Substitutions in an antibody Fv modelled against the HscB J domain

The starting design was an antibody Fv set against a largely helical face of the J domain of the co-chaperone protein HscB homolog from Burkholderia mallei, with the heavy chain making nearly all of the contact. Every structure and binding outcome described here was predicted by computer, and none was measured.

Target sequence: SHFDLFHLPARFALDEPTLDAAYRAVQSQVHPDRFAAAGDAQKRIAMQWATRANEAYQTLRDPLKRATYLLHL

Starting design: VH: QVQLVQSGAEVKKPGASVKVSCKAFGYSLKFDWIHWVRQAPGQGLEWVGWILVGAGKTNYAQKFQGRVTMTRDTSISTAYMELSRLRSDDTAVYYCARLNIMQKALDIWGQGTMVTVSS VL: DIQMTQSPSSVSASVGDRVTIACRASESISDDLNWYQQRPGKAPQLLIYAASSLASGVPSRFSGSGSGTDFTLTINSLQPEDFATYYCQQSYTDRATFGGGTKLEIK

In silico complex, binder last:
Amino acid sequence: SHFDLFHLPARFALDEPTLDAAYRAVQSQVHPDRFAAAGDAQKRIAMQWATRANEAYQTLRDPLKRATYLLHL
Amino acid sequence: QVQLVQSGAEVKKPGASVKVSCKAFGYSLKFDWIHWVRQAPGQGLEWVGWILVGAGKTNYAQKFQGRVTMTRDTSISTAYMELSRLRSDDTAVYYCARLNIMQKALDIWGQGTMVTVSS
Amino acid sequence: DIQMTQSPSSVSASVGDRVTIACRASESISDDLNWYQQRPGKAPQLLIYAASSLASGVPSRFSGSGSGTDFTLTINSLQPEDFATYYCQQSYTDRATFGGGTKLEIK
Repeated sequence: SHFDLFHLPARFALDEPTLDAAYRAVQSQVHPDRFAAAGDAQKRIAMQWATRANEAYQTLRDPLKRATYLLHL
Repeated sequence: QVQLVQSGAEVKKPGASVKVSCKAFGYSLKFDWIHWVRQAPGQGLEWVGWILVGAGKTNYAQKFQGRVTMTRDTSISTAYMELSRLRSDDTAVYYCARLNIMQKALDIWGQGTMVTVSS
Repeated sequence: DIQMTQSPSSVSASVGDRVTIACRASESISDDLNWYQQRPGKAPQLLIYAASSLASGVPSRFSGSGSGTDFTLTINSLQPEDFATYYCQQSYTDRATFGGGTKLEIK
């Protein structure tokens, strides 16, 4: 789930500083600059992670989208 | 190259508190979850909790709720775990470990800190 | 919390043997299962993540399999340095729960 991606409990209570810190931590680990010398497969995996992180962040930062997401888990 | 170095062994009396440190070398700690795991002599691994260093957000195992506090000082790349109201069954080696988010696993562990609680 | 049950609690084996260790989760954890090796007096080290992926530097004689609730760690052609305790750990949630461990002893 989006919460698993950010290593956070799956619940509605989520303050913005915590989500922002988790997002920055994930992006730091998967950022393309860390894979500049890596092969094409590693770079593709890093891009997939970055895309997933951005989608999850946009969903969870909005209280309405977060609530809707939790209903369908 | 990348490592977590913990503070030295502690001997405490019941009722006291202990604060263990975990310093990161070779990388910036501020983008990490640091987990704490303990191991009583001859026993298995027991999860204590984690801290998301950037925000200071924590999550503790129920057993330790109310007695454990995890903090950090990003300026010196150090995470801390404090356990209060110590009792003899808190005697254990306490480890810090880094979460690798892509692997969903604890990929780097500190050397461990022995905490002995004796009357 | 998700409970992790390992079996056996100890196993005695000879160099060259094939050893299999089991881990069961109290509910489905997909493939979010890690294995750690702990040599006597040392910190645990990551051995396998995502049920079957070898961590960096881990010899190919180690393998992991399983999904859902039932997982195994296999050591082919056991070596003297494999004398250690092995722990499974679920990473399906943010709360890292460990199995009770399996001590591998040289016969």

Binder residues carry H: or L: for the heavy or light chain, and target residues have no prefix. Numbering is sequential along each chain.

At one end of the site, target His7 lay in a loop surrounded by H:Trp33, H:Trp50, H:Leu99 and L:Asp94, with a hydrogen bond to H:His35. Along the helix nearby, H:Lys57 rested on Thr18, H:Leu52 on Ala21 and Ala22, and H:Phe31 on Arg24, Ala25 and Ser28. CDR-H3 covered the other end, where its backbone hydrogen-bonded to Gln29 and H:Met102 lay against Val30, Phe35 and Trp49. This design was the first reference, and only a variant that improved on the reference replaced it.

Carrying H:Phe31Met/H:Leu52Tyr, the binder formed a far weaker predicted interaction than the reference. Both original side chains had lain on the alanine-rich stretch of helix. The variant could not be placed reliably, so its contacts were unknown, and the loss could not be assigned to either substitution.

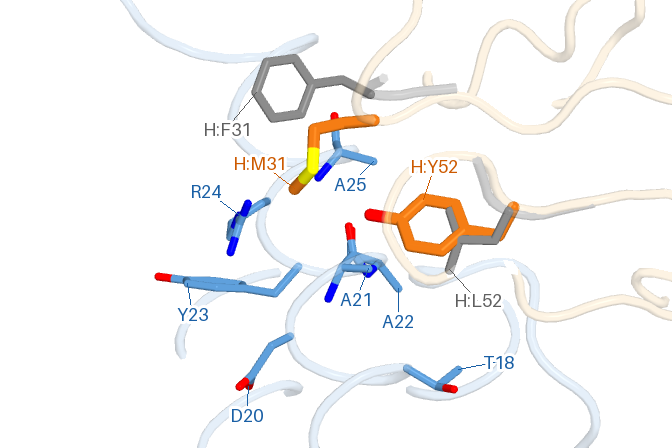
H:Phe31Met/H:Leu52Tyr is laid onto the earlier pose beside target Ala21, Ala22, Arg24 and Ala25, with old side chains gray, new ones orange and target residues blue. Here and below, any dashes link polar atoms that lie close in one sampled model; the text counts only contacts that most of the models share.

The predicted effect of H:Met102Tyr was much weaker binding. Methionine had fitted against Val30, Phe35 and Trp49, whereas tyrosine gave no dependable binding mode. A rigid ring with a polar tip may have been unable to follow that hydrophobic surface as a flexible chain could.

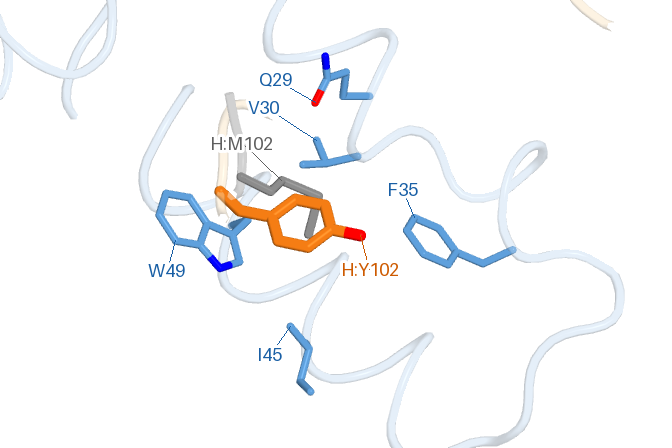
H:Met102Tyr is shown with target Val30, Phe35 and Trp49.

Predicted binding by the H:Met102Gly variant trailed the reference by a wide margin. Glycine removed the side chain that had touched those three residues, and the orientation of the Fv became uncertain. Lost hydrophobic packing was the simplest reading, although a looser CDR-H3 could have contributed.

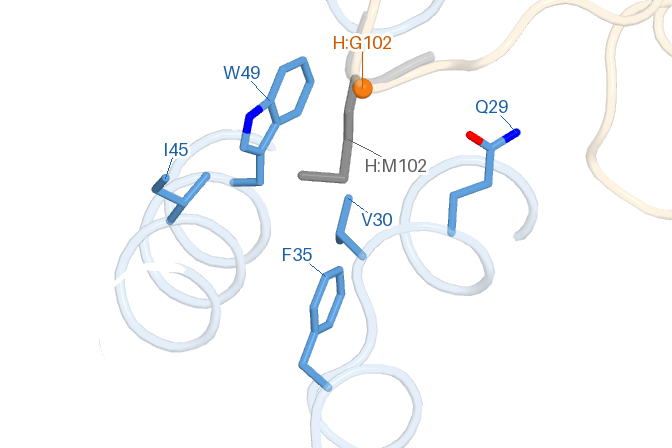
H:Met102Gly is superimposed on the earlier pose near target Val30, Phe35 and Trp49.

With H:Asn100Gln/H:Ile101Thr, the modelled interaction was far weaker than that of the reference. H:Asn100 had only grazed Gln29, while H:Ile101 had pressed on Val26 and Gln29 and made a backbone hydrogen bond to the latter. Smaller, polar threonine might cover valine poorly, but no convincing complex emerged and the two effects could not be separated.

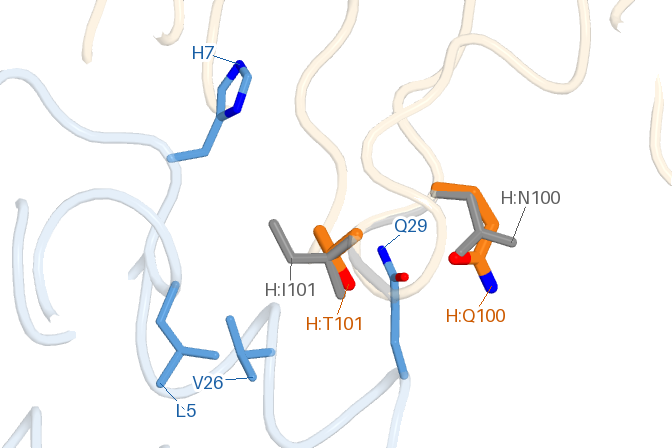
H:Asn100Gln/H:Ile101Thr is laid onto the earlier pose with target Leu5, His7, Val26 and Gln29.

The expected result of H:Trp33Thr/H:Leu99Thr was a large loss of binding. The tryptophan had spanned Phe6, His7, Ala22 and Ala25, and the leucine had also leaned on His7. Two short side chains probably left this region underfilled, though there was no trustworthy placement in which to check.

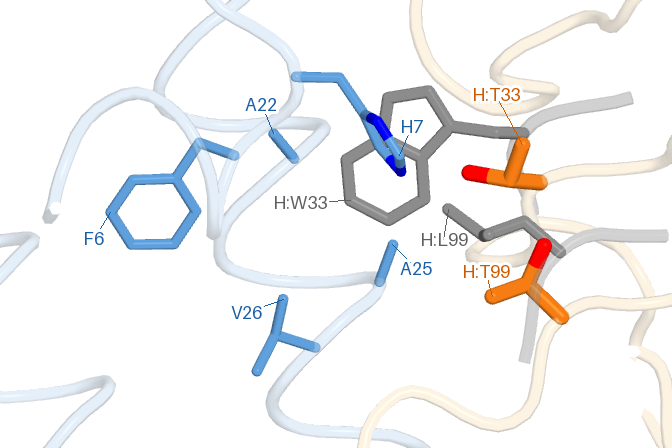
H:Trp33Thr/H:Leu99Thr is shown with target Phe6, His7, Ala22 and Ala25.

Computed binding by the H:Met102Asn variant fell far below the reference. The Fv again lacked a well-defined position. Asparagine is shorter than methionine and its amide is costly to bury without hydrogen-bond partners, which plausibly made it a poor match for Val30, Phe35 and Trp49.

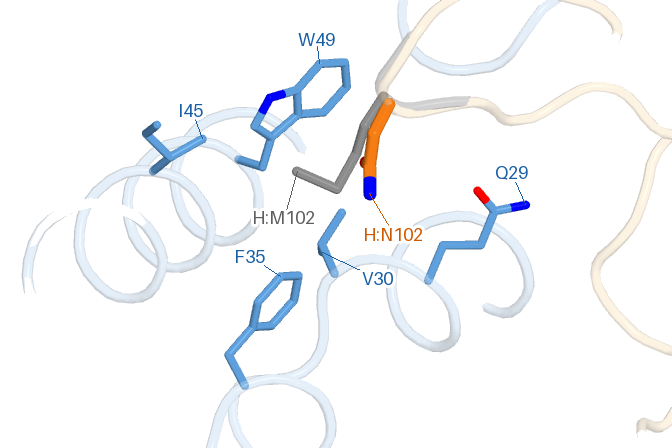
H:Met102Asn is overlaid on the earlier pose beside target Val30, Phe35 and Trp49.

Carrying L:Asp94Arg, the binder formed a stronger predicted interaction than the reference. In CDR-L3, the aspartate had touched His7 and Pro9, with a backbone hydrogen bond to His7. Arginine lay along His7, Leu8 and Pro9 without that bond, and His7 also lost its hydrogen bond to H:His35 and its contact with H:Leu99. No salt bridge appeared, so broader coverage of the loop by the long side chain may have outweighed these losses. This variant became the reference.

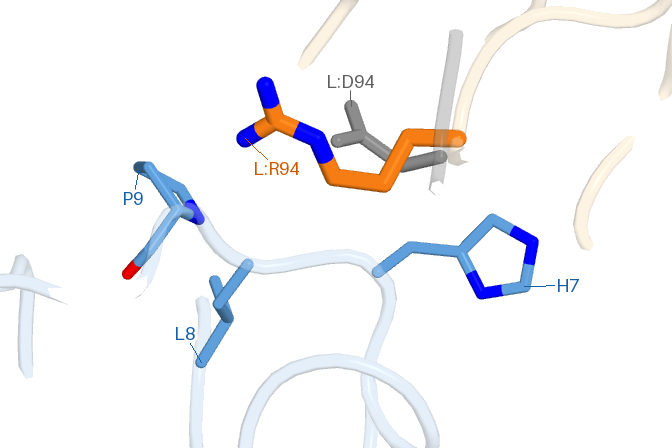
L:Asp94Arg is shown with target His7, Leu8 and Pro9.

The computed effect of H:Lys57His was that binding became neither appreciably stronger nor weaker. Histidine rested on Thr18 as lysine had, and neighbouring H:Ala55 joined that contact. This CDR-H2 position seemed to accept either side chain, and the lysine was kept.

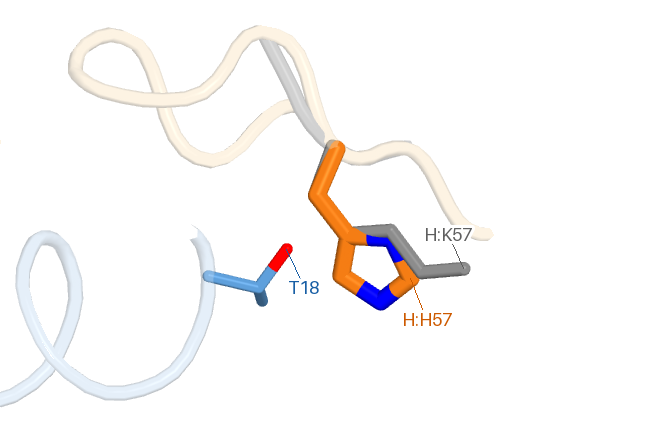
H:Lys57His is shown beside target Thr18.

Modelled binding by the H:Asp32Glu/L:Arg94Ser variant trailed that of the reference. Where H:Asp32 had only brushed Ala25 and Gln29, glutamate hydrogen-bonded to Gln29, and H:Leu99 regained its contact with His7. Serine, however, reached only His7 and gave up Leu8 and Pro9. That fitted the idea that loop coverage mattered, although the glutamate might have carried its own cost.

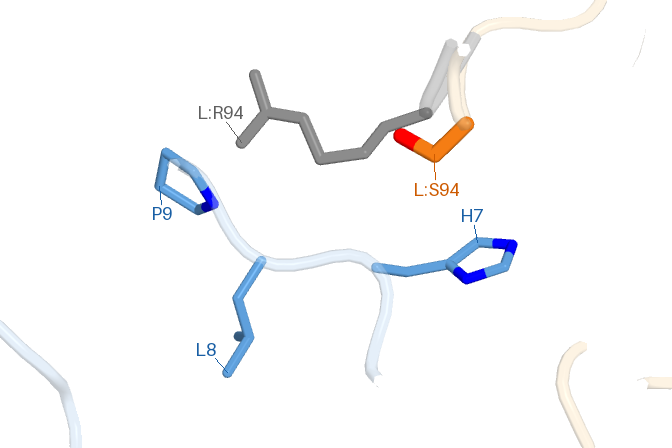
L:Arg94Ser is shown with target His7, Leu8 and Pro9.

With H:Leu52Tyr alone, the predicted interaction was far weaker than that of the reference. Leucine had covered Ala21 and Ala22, but tyrosine touched only Ala21, and the Fv shifted. H:Trp33 left Phe6 and His7 and picked up Ala21, while H:Lys57 came off Thr18. New packing of H:Tyr27 on Arg34 and a hydrogen bond from H:Asp32 to Gln29 did not compensate. Alanines let a helix approach closely, and the ring was probably too large for the gap.

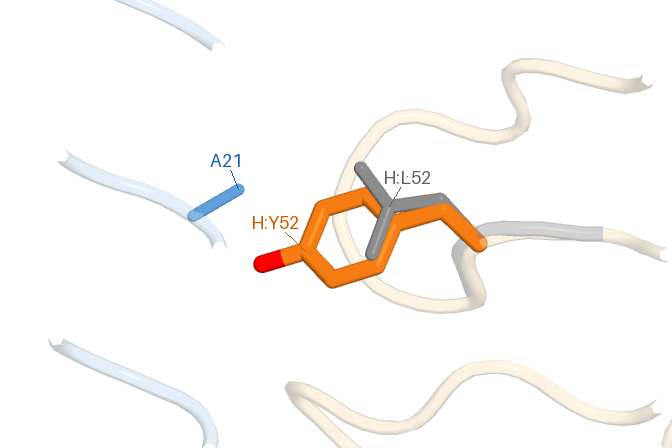
H:Leu52Tyr is shown by target Ala21, with the old binder laid onto the new pose.

The expected effect of H:Phe31Asp/L:Tyr92Asp was stronger binding. Like the phenylalanine, H:Asp31 lay against Arg24 and Ala25, but it added a salt bridge to Arg24 and a backbone hydrogen bond to Ser28. Neither residue at L:92 made steady contact with the target. Charge pairing with the arginine was an appealing explanation, but neither substitution was tested alone. Both were carried into the new reference.

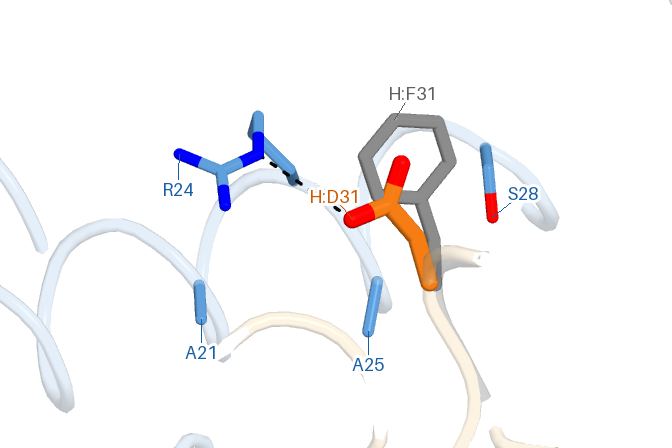
H:Phe31Asp is shown with target Ala21, Arg24, Ala25 and Ser28.

Carrying H:Trp33Tyr, the binder made a stronger computed interaction than the reference. Tryptophan had spread across Phe6, His7, Ala22, Ala25 and Val26. Tyrosine packed only against His7 and Ala25, and H:Asp31 slipped off Ala25, but the new side chain hydrogen-bonded to the backbone of Phe6. A well-placed polar contact was apparently worth more than the wider footprint, and this variant became the reference.

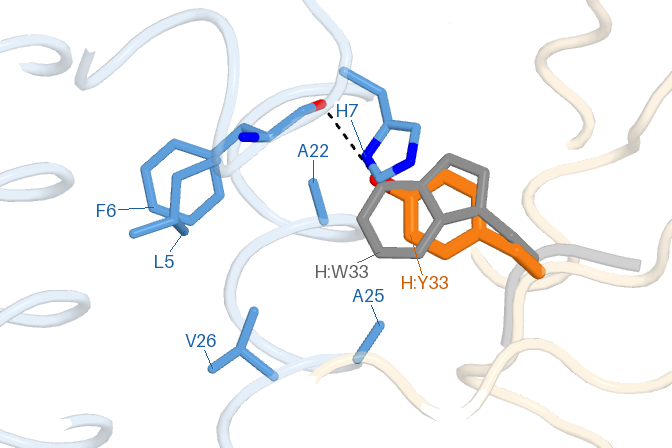
H:Trp33Tyr is shown with target Phe6, His7, Ala22, Ala25 and Val26.

The predicted effect of H:Met102Ile was weaker binding. Isoleucine held on to Val30 and Trp49 but no longer met Phe35. The setback was milder than those seen earlier with tyrosine, glycine or asparagine, suggesting that an aliphatic side chain did part of the job and methionine's unbranched reach did the rest.

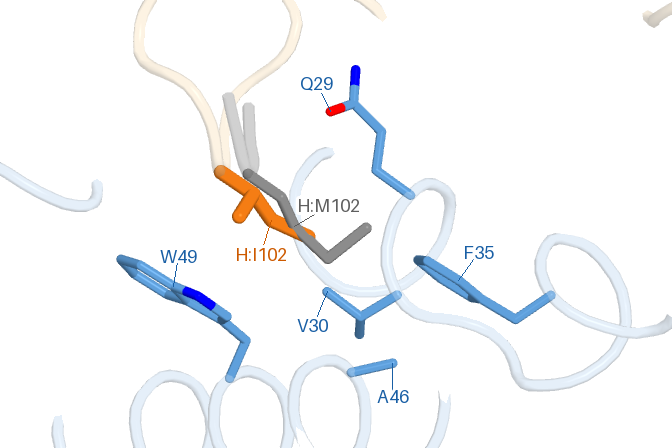
H:Met102Ile is shown with target Val30, Phe35, Ala46 and Trp49.

Predicted binding by the H:Asp31Ser/H:Leu52Tyr variant lagged far behind the reference. Serine removed the charge that had paired with Arg24, and tyrosine replaced the leucine over Ala21 and Ala22. The complex was too uncertain for new contacts to be read. Since H:Leu52Tyr alone had brought a large predicted loss, the result said little about serine.

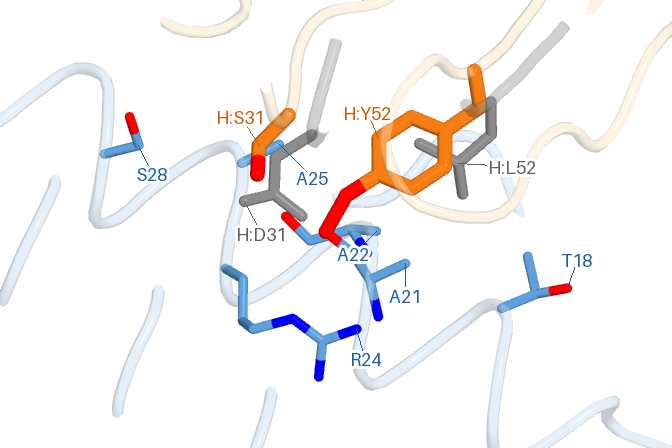
H:Asp31Ser/H:Leu52Tyr is shown with target Ala21, Ala22, Arg24 and Ser28.

With H:Tyr33Phe/H:Lys57His, the modelled interaction was much weaker than that of the reference. Phenylalanine kept the packing on His7 and Ala25 but lacked the hydroxyl to bond with the Phe6 backbone. Histidine still touched Thr18, and H:Asp31 regained Ala25. Because H:Lys57His alone had been about neutral in an earlier reference, the missing hydroxyl was the probable cause: phenylalanine offered neither tyrosine's hydrogen bond nor tryptophan's breadth.

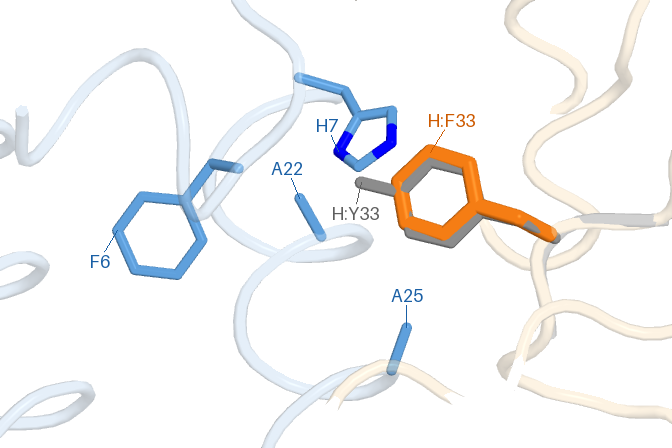
H:Tyr33Phe is shown with target Phe6, His7, Ala22 and Ala25.

L:Ser30Asp was expected to leave binding essentially unchanged. Neither serine nor aspartate at this CDR-L1 position kept up any contact with the target, which presumably explained why the added charge mattered so little. The serine stayed.

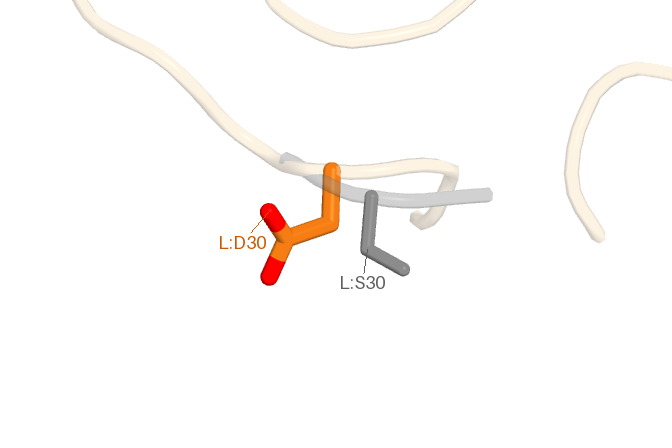
L:Ser30Asp is shown with no target residue close enough to draw.

The best design combined H:Phe31Asp/H:Trp33Tyr/L:Tyr92Asp/L:Asp94Arg. It was predicted to bind far better than the starting design, with a confidently modelled interface.

Final design: VH: QVQLVQSGAEVKKPGASVKVSCKAFGYSLKDDYIHWVRQAPGQGLEWVGWILVGAGKTNYAQKFQGRVTMTRDTSISTAYMELSRLRSDDTAVYYCARLNIMQKALDIWGQGTMVTVSS VL: DIQMTQSPSSVSASVGDRVTIACRASESISDDLNWYQQRPGKAPQLLIYAASSLASGVPSRFSGSGSGTDFTLTINSLQPEDFATYYCQQSDTRRATFGGGTKLEIK

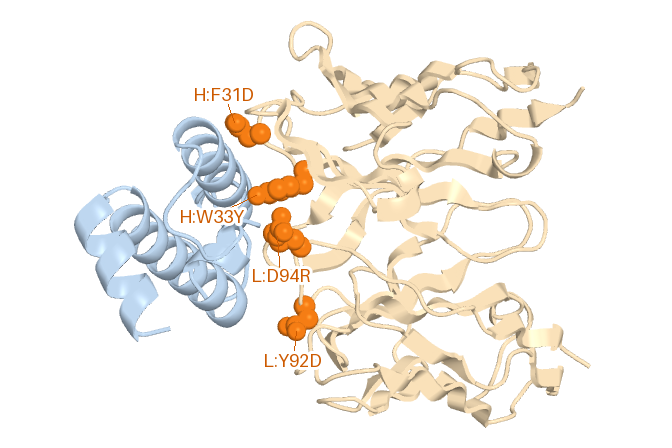
The whole final complex is shown with the target pale blue, the binder pale orange and the side chains that differ from the start as orange spheres.

Taken together, the predictions favored a binder that engaged the His7 loop, the adjoining helix and the hydrophobic patch at once. At the loop, they preferred tyrosine at H:33, bonded to the Phe6 backbone, and a long arginine at L:94 across His7, Leu8 and Pro9, with H:Trp50 also against His7. Along the helix, they favored compact, aliphatic leucine at H:52 and aspartate at H:31 opposite Arg24, though the latter's gain was seen only together with L:Asp92. In CDR-H3, they favored flexible, hydrophobic methionine at H:102 against Val30, Phe35 and Trp49, while retaining the packing of H:Ile101 and the backbone hydrogen bonds to Gln29. H:Arg98 remained near the like-charged Arg34, a possible repulsion that went untested, and H:57 and L:30 each tolerated the one alternative tried. The predictions argued against a bulky tyrosine at H:52, phenylalanine at H:33, any of the small, polar, branched or aromatic replacements tried at H:102, and the paired substitutions that put threonine in place of large hydrophobic contact residues.